# Mutating a nanobody against thioredoxin

The target was thioredoxin from *Ruminiclostridium sufflavum*.

Target sequence: MPVRITENNFKQEILQSRIPVLVEFFTDGCVTCKKFSPLLAEIEEEFKGRVRVYKINANINEKLVAEYTILSAPSLLFFSSGKEIERKTGIYAKEQIAETLNKILEESK

Starting nanobody, numbered sequentially along the chain: QVQLQESGGGLVQAGGSLRLSCAVSGITIRNYNMRWYRQAPGKQRELVAIIGDNGDTAYADSAKGRFTISRDNTKNTVYLQMDNLKPEDTAVYYCNANKRRKDYWGQGTQVTVSS

The predicted pose of the binder on its target:
Amino acid sequence: MPVRITENNFKQEILQSRIPVLVEFFTDGCVTCKKFSPLLAEIEEEFKGRVRVYKINANINEKLVAEYTILSAPSLLFFSSGKEIERKTGIYAKEQIAETLNKILEESK
Amino acid sequence: QVQLQESGGGLVQAGGSLRLSCAVSGITIRNYNMRWYRQAPGKQRELVAIIGDNGDTAYADSAKGRFTISRDNTKNTVYLQMDNLKPEDTAVYYCNANKRRKDYWGQGTQVTVSS
Repeated sequence: MPVRITENNFKQEILQSRIPVLVEFFTDGCVTCKKFSPLLAEIEEEFKGRVRVYKINANINEKLVAEYTILSAPSLLFFSSGKEIERKTGIYAKEQIAETLNKILEESK
Repeated sequence: QVQLQESGGGLVQAGGSLRLSCAVSGITIRNYNMRWYRQAPGKQRELVAIIGDNGDTAYADSAKGRFTISRDNTKNTVYLQMDNLKPEDTAVYYCNANKRRKDYWGQGTQVTVSS
């Protein structure tokens, strides 16, 4: 199950990561986010050691929500070399997310 | 080689409507996240609307209920329908196409809303 990150460790865990990072912004009471959580855990396991997978609660991290302009939940943000390079808004299949991560890893040389 | 060309901007009175278009060449937008941004004088560029390659949309609070983003993959074009325009919507509007590290921008189209 992906670890929750806050404003306090965002820079260290995400921006300073040497490998790509996948981040889900979620909200309390988001039914869609809860249904998505098992898929995200499967992705974390599949990419263990190659991609870091985190969650951020948008209800209590308002500065990050504003800085990254999080328009809805769930939102999946893909980071490489300290920079957001793509985001997926709404629901995507596990296979689509994995394909995106594999392409990011291929391009990260 | 990749070109995003915005059109449909102009001068309109408050309460009016405009439809922006973004015609894309050099890539096929089907698998790209398509976005509209805007930048008012003296302000930072801000995200207005997103339409993902799965068709899901999201909007900034300032745009919700008034703006509608859509895509026509067969015409390789993205639209922003803007209704009930307000003077604070005055900005240069930019189309953006994104897929991973590929990030393409149009040159922008001016929208001016008079009171």

Every structure and binding outcome below is a computed prediction, with no experimental measurement behind it.

## Step 1: R100L

Variant R100L, modelled against the target, showed a predicted loss in affinity. In the binder's CDR3, R100 had rested against the target's helical residues T100, K103, I104 and E107, forming a salt bridge with E107. Leucine kept the backbone hydrogen bond to target E86 and added one to I85, but it no longer reached T100 or E107. The neighbouring binder residue R101 also lost its hydrogen bond to target S108. The losses along the helix probably outweighed the new bond, and the starting design remained the parent sequence.

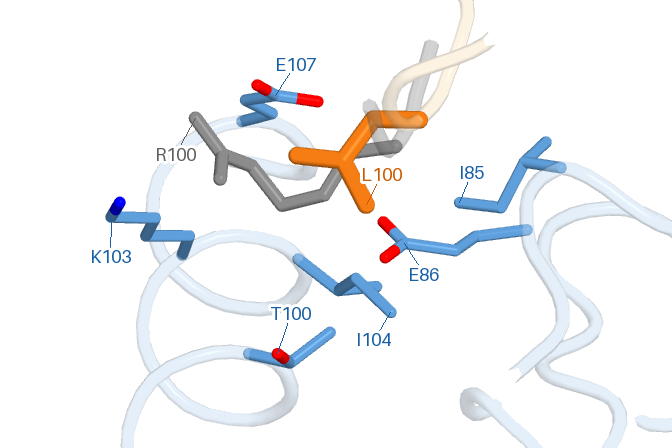
R100L is shown with the old side chain in gray, the new one in orange, and target I85, E86, T100, K103, I104 and E107 in blue. Dashes in these pictures mark polar contacts in a single prediction; a bond that most other predictions lack is treated as absent in the text.

## Step 2: R101L

R101L was evaluated for its effect on binding, and the prediction was strongly unfavorable. This CDR3 arginine had hydrogen-bonded to target S80 and S108, lain against I85 and E107, and formed a salt bridge with E107. With leucine, the binder could not be placed reliably, so there were no new contacts to interpret. A short, branched side chain may be unable to span this site between the target's strands and helix.

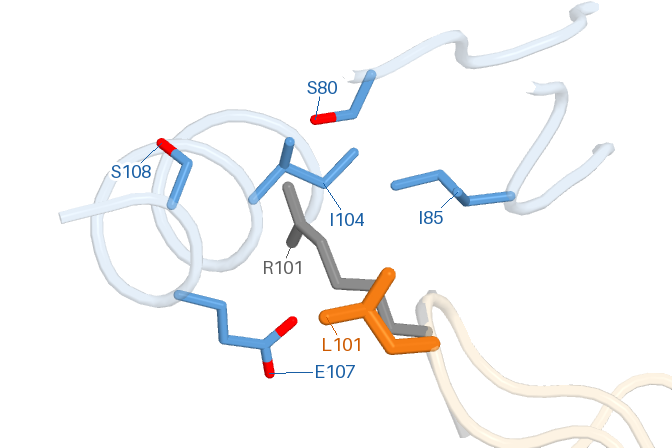
R101L is shown with target S80, I85, I104, E107 and S108.

## Step 3: D56T

D56T was predicted to be roughly neutral for binding. In CDR2, D56 had made a hydrogen bond to the backbone of target I91, whereas threonine only grazed T89 and G90. That bond apparently contributed little overall, perhaps because an aspartate pays a price for shedding water as it enters an interface. With no clear gain, the mutation was not carried forward.

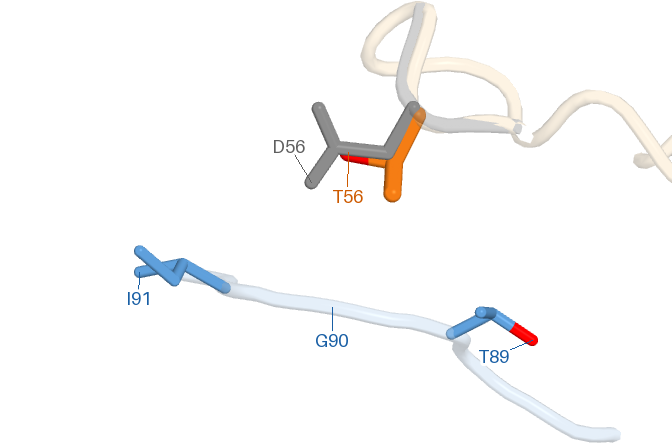
D56T appears beside target T89, G90 and I91.

## Step 4: G52S

Variant G52S gave a computed loss in affinity. The CDR2 glycine had only brushed target Y92, and serine made similarly faint contact with T89 and Y92. The larger changes were next door: binder N54 lost its hydrogen bond to target Y92, while binder D53 gained a salt bridge with target K88 but came near the like charge of E86. Adding even a small side chain seems to have disturbed the loop, and glycine stayed.

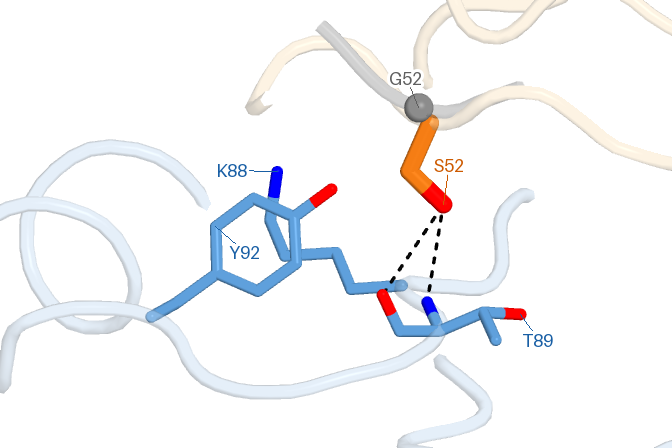
G52S is drawn with target K88, T89 and Y92.

## Step 5: R100A

When R100A was assessed against the target, the predicted effect was strongly unfavorable. Alanine cut the side chain back to a methyl group, removing both the charge that had paired with target E107 and the long stem that had lain along the helix. No dependable model of the complex emerged. Alanine can still make backbone hydrogen bonds, so the result suggested that the arginine side chain itself mattered.

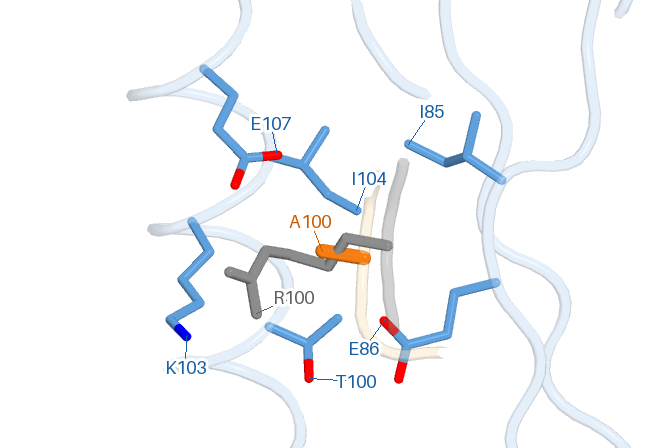
R100A is shown among target I85, E86, T100, K103, I104 and E107.

## Step 6: N54T

N54T was predicted to be highly unfavorable for binding. N54, in CDR2, had hydrogen-bonded to the backbone of target I91 and to Y92, and had also leaned on that tyrosine. The threonine variant's position on the target was uncertain. Threonine is polar too, but it is shorter and branches close to the backbone, so it probably could not reproduce the reach and bonding geometry of the amide.

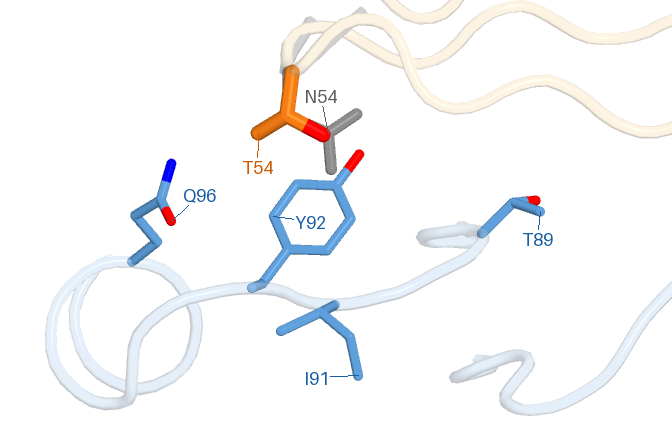
N54T appears with target T89, I91, Y92 and Q96.

## Step 7: R101K

Variant R101K, set against the target, showed a large predicted loss in affinity. Lysine preserved the positive charge but lacked the broad, flat guanidinium group of the arginine that had bonded to target S80 and S108. The modelling did not settle on a trustworthy arrangement for this variant. Charge alone was apparently insufficient here, and the parent sequence was unchanged.

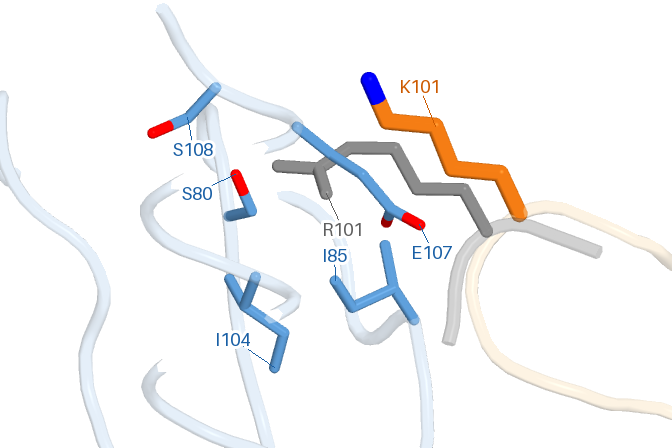
R101K is drawn beside target S80, I85, I104, E107 and S108.

## Step 8: D53S

D53S was evaluated for binding, and the computed verdict was strongly unfavorable. The CDR2 aspartate had made a hydrogen bond to target Y92, and with serine the binder had no well-defined placement. A shorter side chain may have fallen short of the tyrosine, or the carboxylate may have helped to shape the binder's own loop.

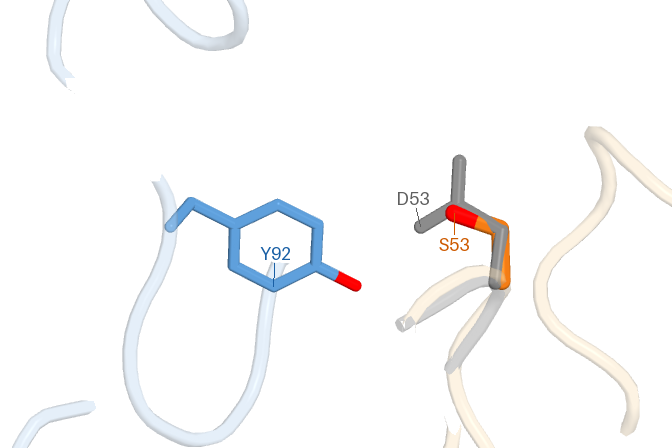
The D53S variant is laid onto the parent's pose, with target Y92 drawn.

## Step 9: D53N

D53N was strongly unfavorable for predicted binding. Asparagine is almost the same size as aspartate, but it replaces an oxygen with an NH2 group and carries no charge. The complex again could not be modelled with confidence, leaving the fate of the bond to target Y92 unknown. Together with the serine result, this pointed to a need for the carboxylate itself, and D53 was retained.

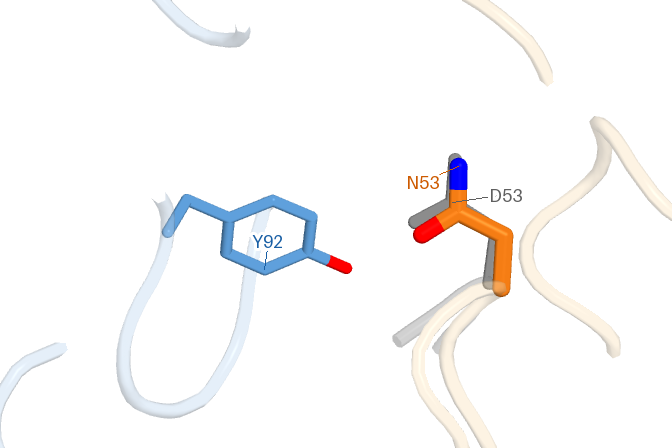
The D53N variant is superimposed on the parent's pose beside target Y92.

## Step 10: R100Y

Variant R100Y produced a large computed drop in affinity. Tyrosine offered plenty of surface, but it could not replace arginine's salt bridge with target E107, and no reliable bound arrangement was found. With leucine, alanine and tyrosine all faring worse, binder position 100 seemed to call for length, flexibility and positive charge together.

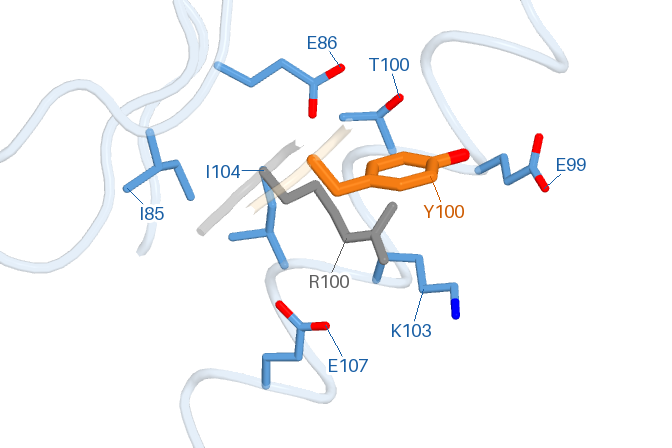
R100Y is shown with target I85, E86, E99, T100, K103, I104 and E107.

## Step 11: I50G

I50G was examined for its effect on binding, and the prediction was strongly unfavorable. I50, in CDR2, had pressed against the target's loop residue L71, as had binder L47 and A58. Glycine removed the side chain entirely and left the binding geometry unresolved. The likely cost was a hole in the hydrophobic patch around L71, although a looser binder backbone could also have contributed.

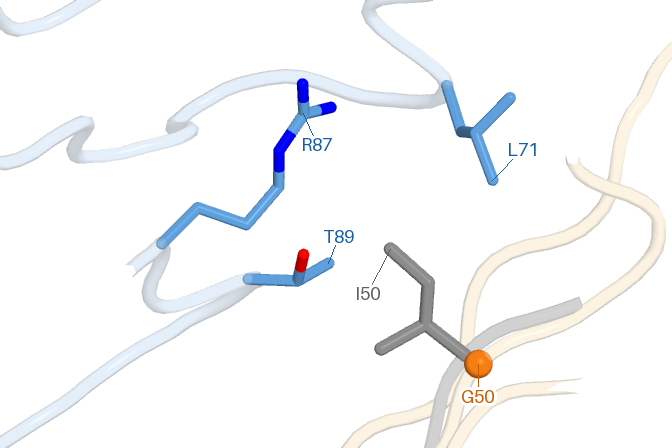
The I50G variant is overlaid on the parent's pose, with target L71, R87 and T89.

## Step 12: R101T

R101T was predicted to be very unfavorable for binding. Threonine made only glancing contact with target I85 and E107, and arginine's hydrogen bonds to S80 and S108 were gone, along with its salt bridge. A small residue appeared to leave this site largely empty. The starting design was still the parent sequence.

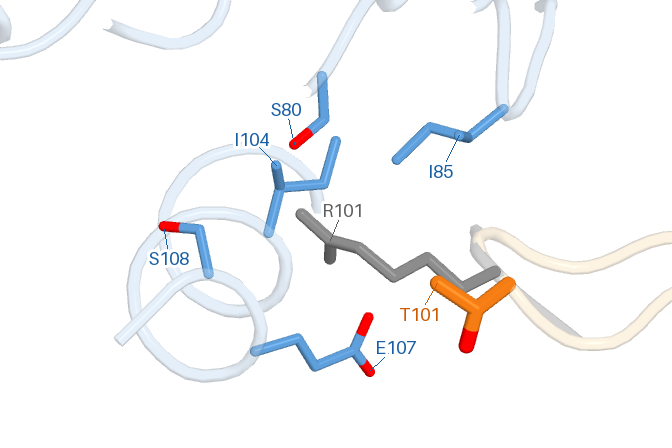
R101T appears among target S80, I85, I104, E107 and S108.

## Step 13: R101Y

Variant R101Y, modelled against the target, showed a predicted gain in affinity. Tyrosine gave up the salt bridge with target E107 and the hydrogen bond to S108, but it kept a hydrogen bond to S80 and nestled against S80, I85, I104, E107 and S108. Elsewhere, binder I50 gained contact with target R87.

The broad ring probably filled the space between strands and helix better than arginine had, especially beside the nonpolar I85 and I104. A preference for a large, flat group would also account for the poor showing of leucine, lysine and threonine. The R101Y variant became the parent sequence.

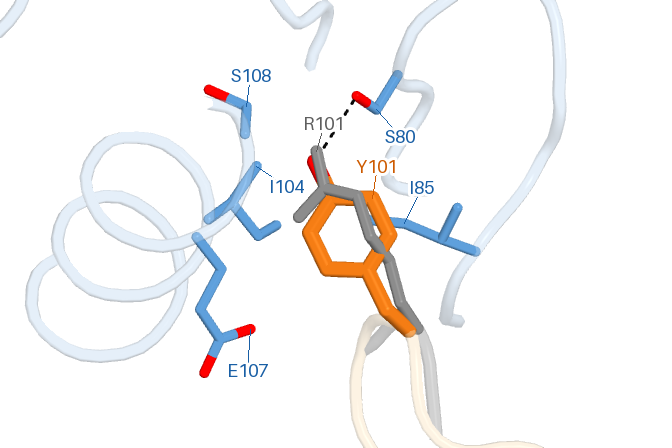
R101Y is shown with target S80, I85, I104, E107 and S108.

## Step 14: Y101F

Y101F was evaluated against the new parent sequence, and the predicted effect on binding was favorable. Removing the hydroxyl eliminated the hydrogen bond to target S80, while the ring stayed against the same target residues. Binder R35, in CDR1, also came close to the like charge of target R87, which would not be expected to help.

The contacts alone did not explain the gain. One possibility is that the hydroxyl cost more to take out of water than its hydrogen bond returned. F101 was carried forward into the parent sequence.

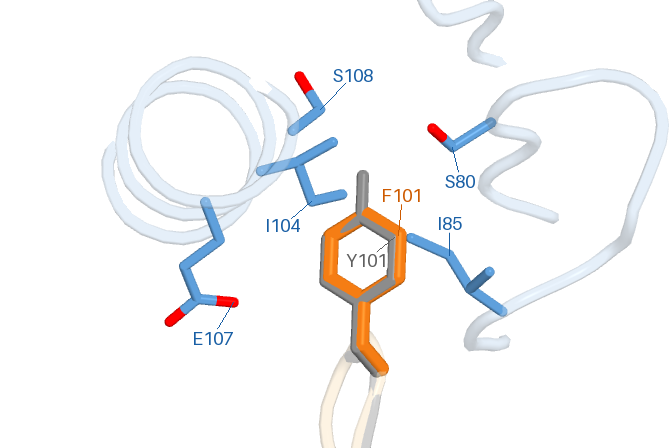
Y101F is drawn beside target S80, I85, I104, E107 and S108.

## Step 15: R100L

R100L, now made alongside F101, was predicted to be strongly unfavorable for binding. Leucine kept the backbone hydrogen bond to target E86 and lay against E86, K103 and I104, but the contact with T100 and the salt bridge with E107 disappeared. Binder D56 also lost its packing against target G90.

The penalty was larger than in step 1. A plausible reason is that binder R101 could then still pair with target E107, whereas phenylalanine could not. R100 was kept.

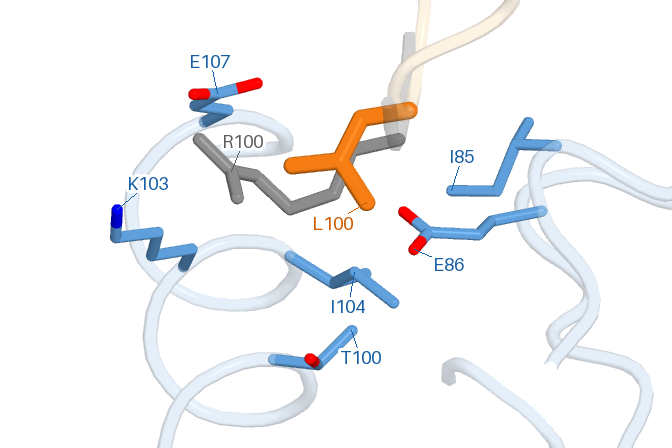
R100L appears with target I85, E86, T100, K103, I104 and E107.

## Step 16: A58G

Variant A58G showed a computed loss in affinity. This CDR2 alanine had sat against target L71, whereas glycine only skimmed L71 and T89. Even a methyl group seemed to be useful in covering the target's leucine, and glycine's extra flexibility may have added to the cost. The mutation was dropped.

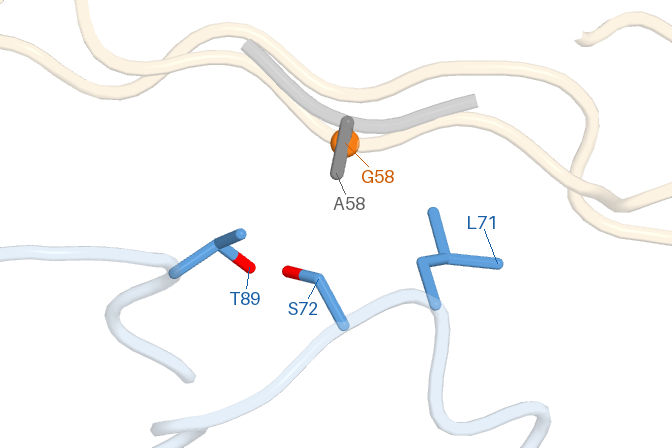
A58G is shown beside target L71, S72 and T89.

## Step 17: Y59W

Y59W was assessed for its effect on binding, and the prediction was unfavorable. At this CDR2 position, both tyrosine and tryptophan made only marginal contact with target L71, so the larger ring added no packing. The contacts offered no explanation for the loss, and the parent sequence kept Y59.

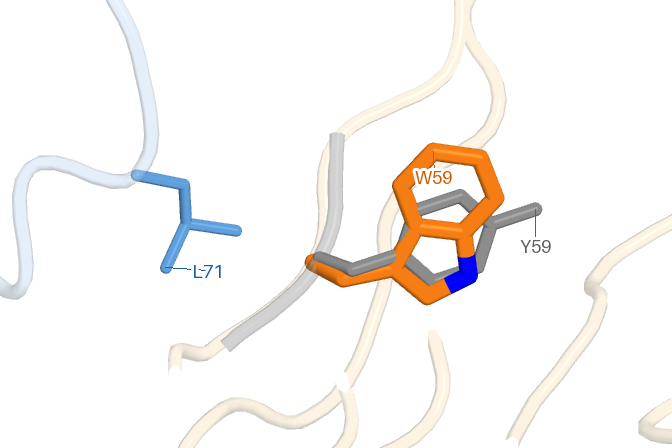
Y59W is drawn with target L71.

## The best design

The best design was the one from step 14, which differed from the start only by R101F, reached by way of tyrosine. Its predicted binding was far better than that of the starting nanobody, and its interface was modelled with confidence.

Final sequence: QVQLQESGGGLVQAGGSLRLSCAVSGITIRNYNMRWYRQAPGKQRELVAIIGDNGDTAYADSAKGRFTISRDNTKNTVYLQMDNLKPEDTAVYYCNANKRFKDYWGQGTQVTVSS

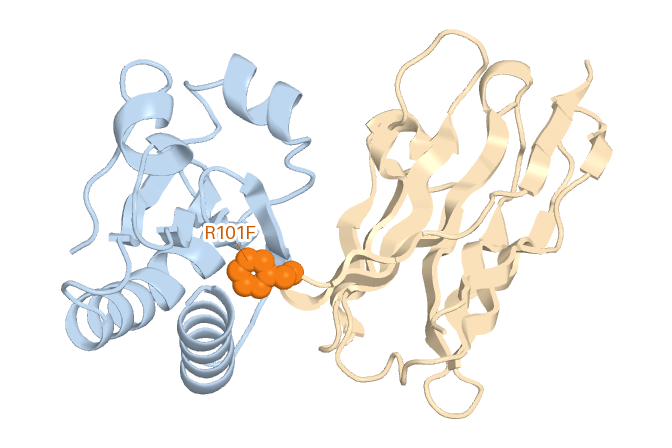
The whole final complex is shown with the target in pale blue, the binder in pale orange, and the side chain changed by R101F as orange spheres.

## What this target wants from a binder

The predictions favored distinct chemistries at adjacent CDR3 positions. Binder position 101 did best with an aromatic ring, phenylalanine ahead of tyrosine, in the site lined by target S80, I85, I104, E107 and S108. Leucine, lysine and threonine all fell far below the original arginine there. Binder position 100 did best with arginine, which lay along the target helix and paired with E107.

In CDR2, the predictions favored aspartate at 53 and asparagine at 54, facing the target loop that holds I91 and Y92, with glycine preferred to serine at binder position 52. Binder position 56 was more forgiving and tolerated threonine. Around target L71, the nonpolar side chains of binder I50 and A58 were worth keeping. Binder N33, L47 and N98 also contacted the target, but they were never mutated, so their importance went untested.

The changes to avoid, on these predictions, were trimming the hydrophobic patch to glycine, enlarging binder Y59 to tryptophan, and giving up R100. Swaps that looked conservative also deserved caution, since D53N, N54T and R101K each brought a large predicted loss in binding.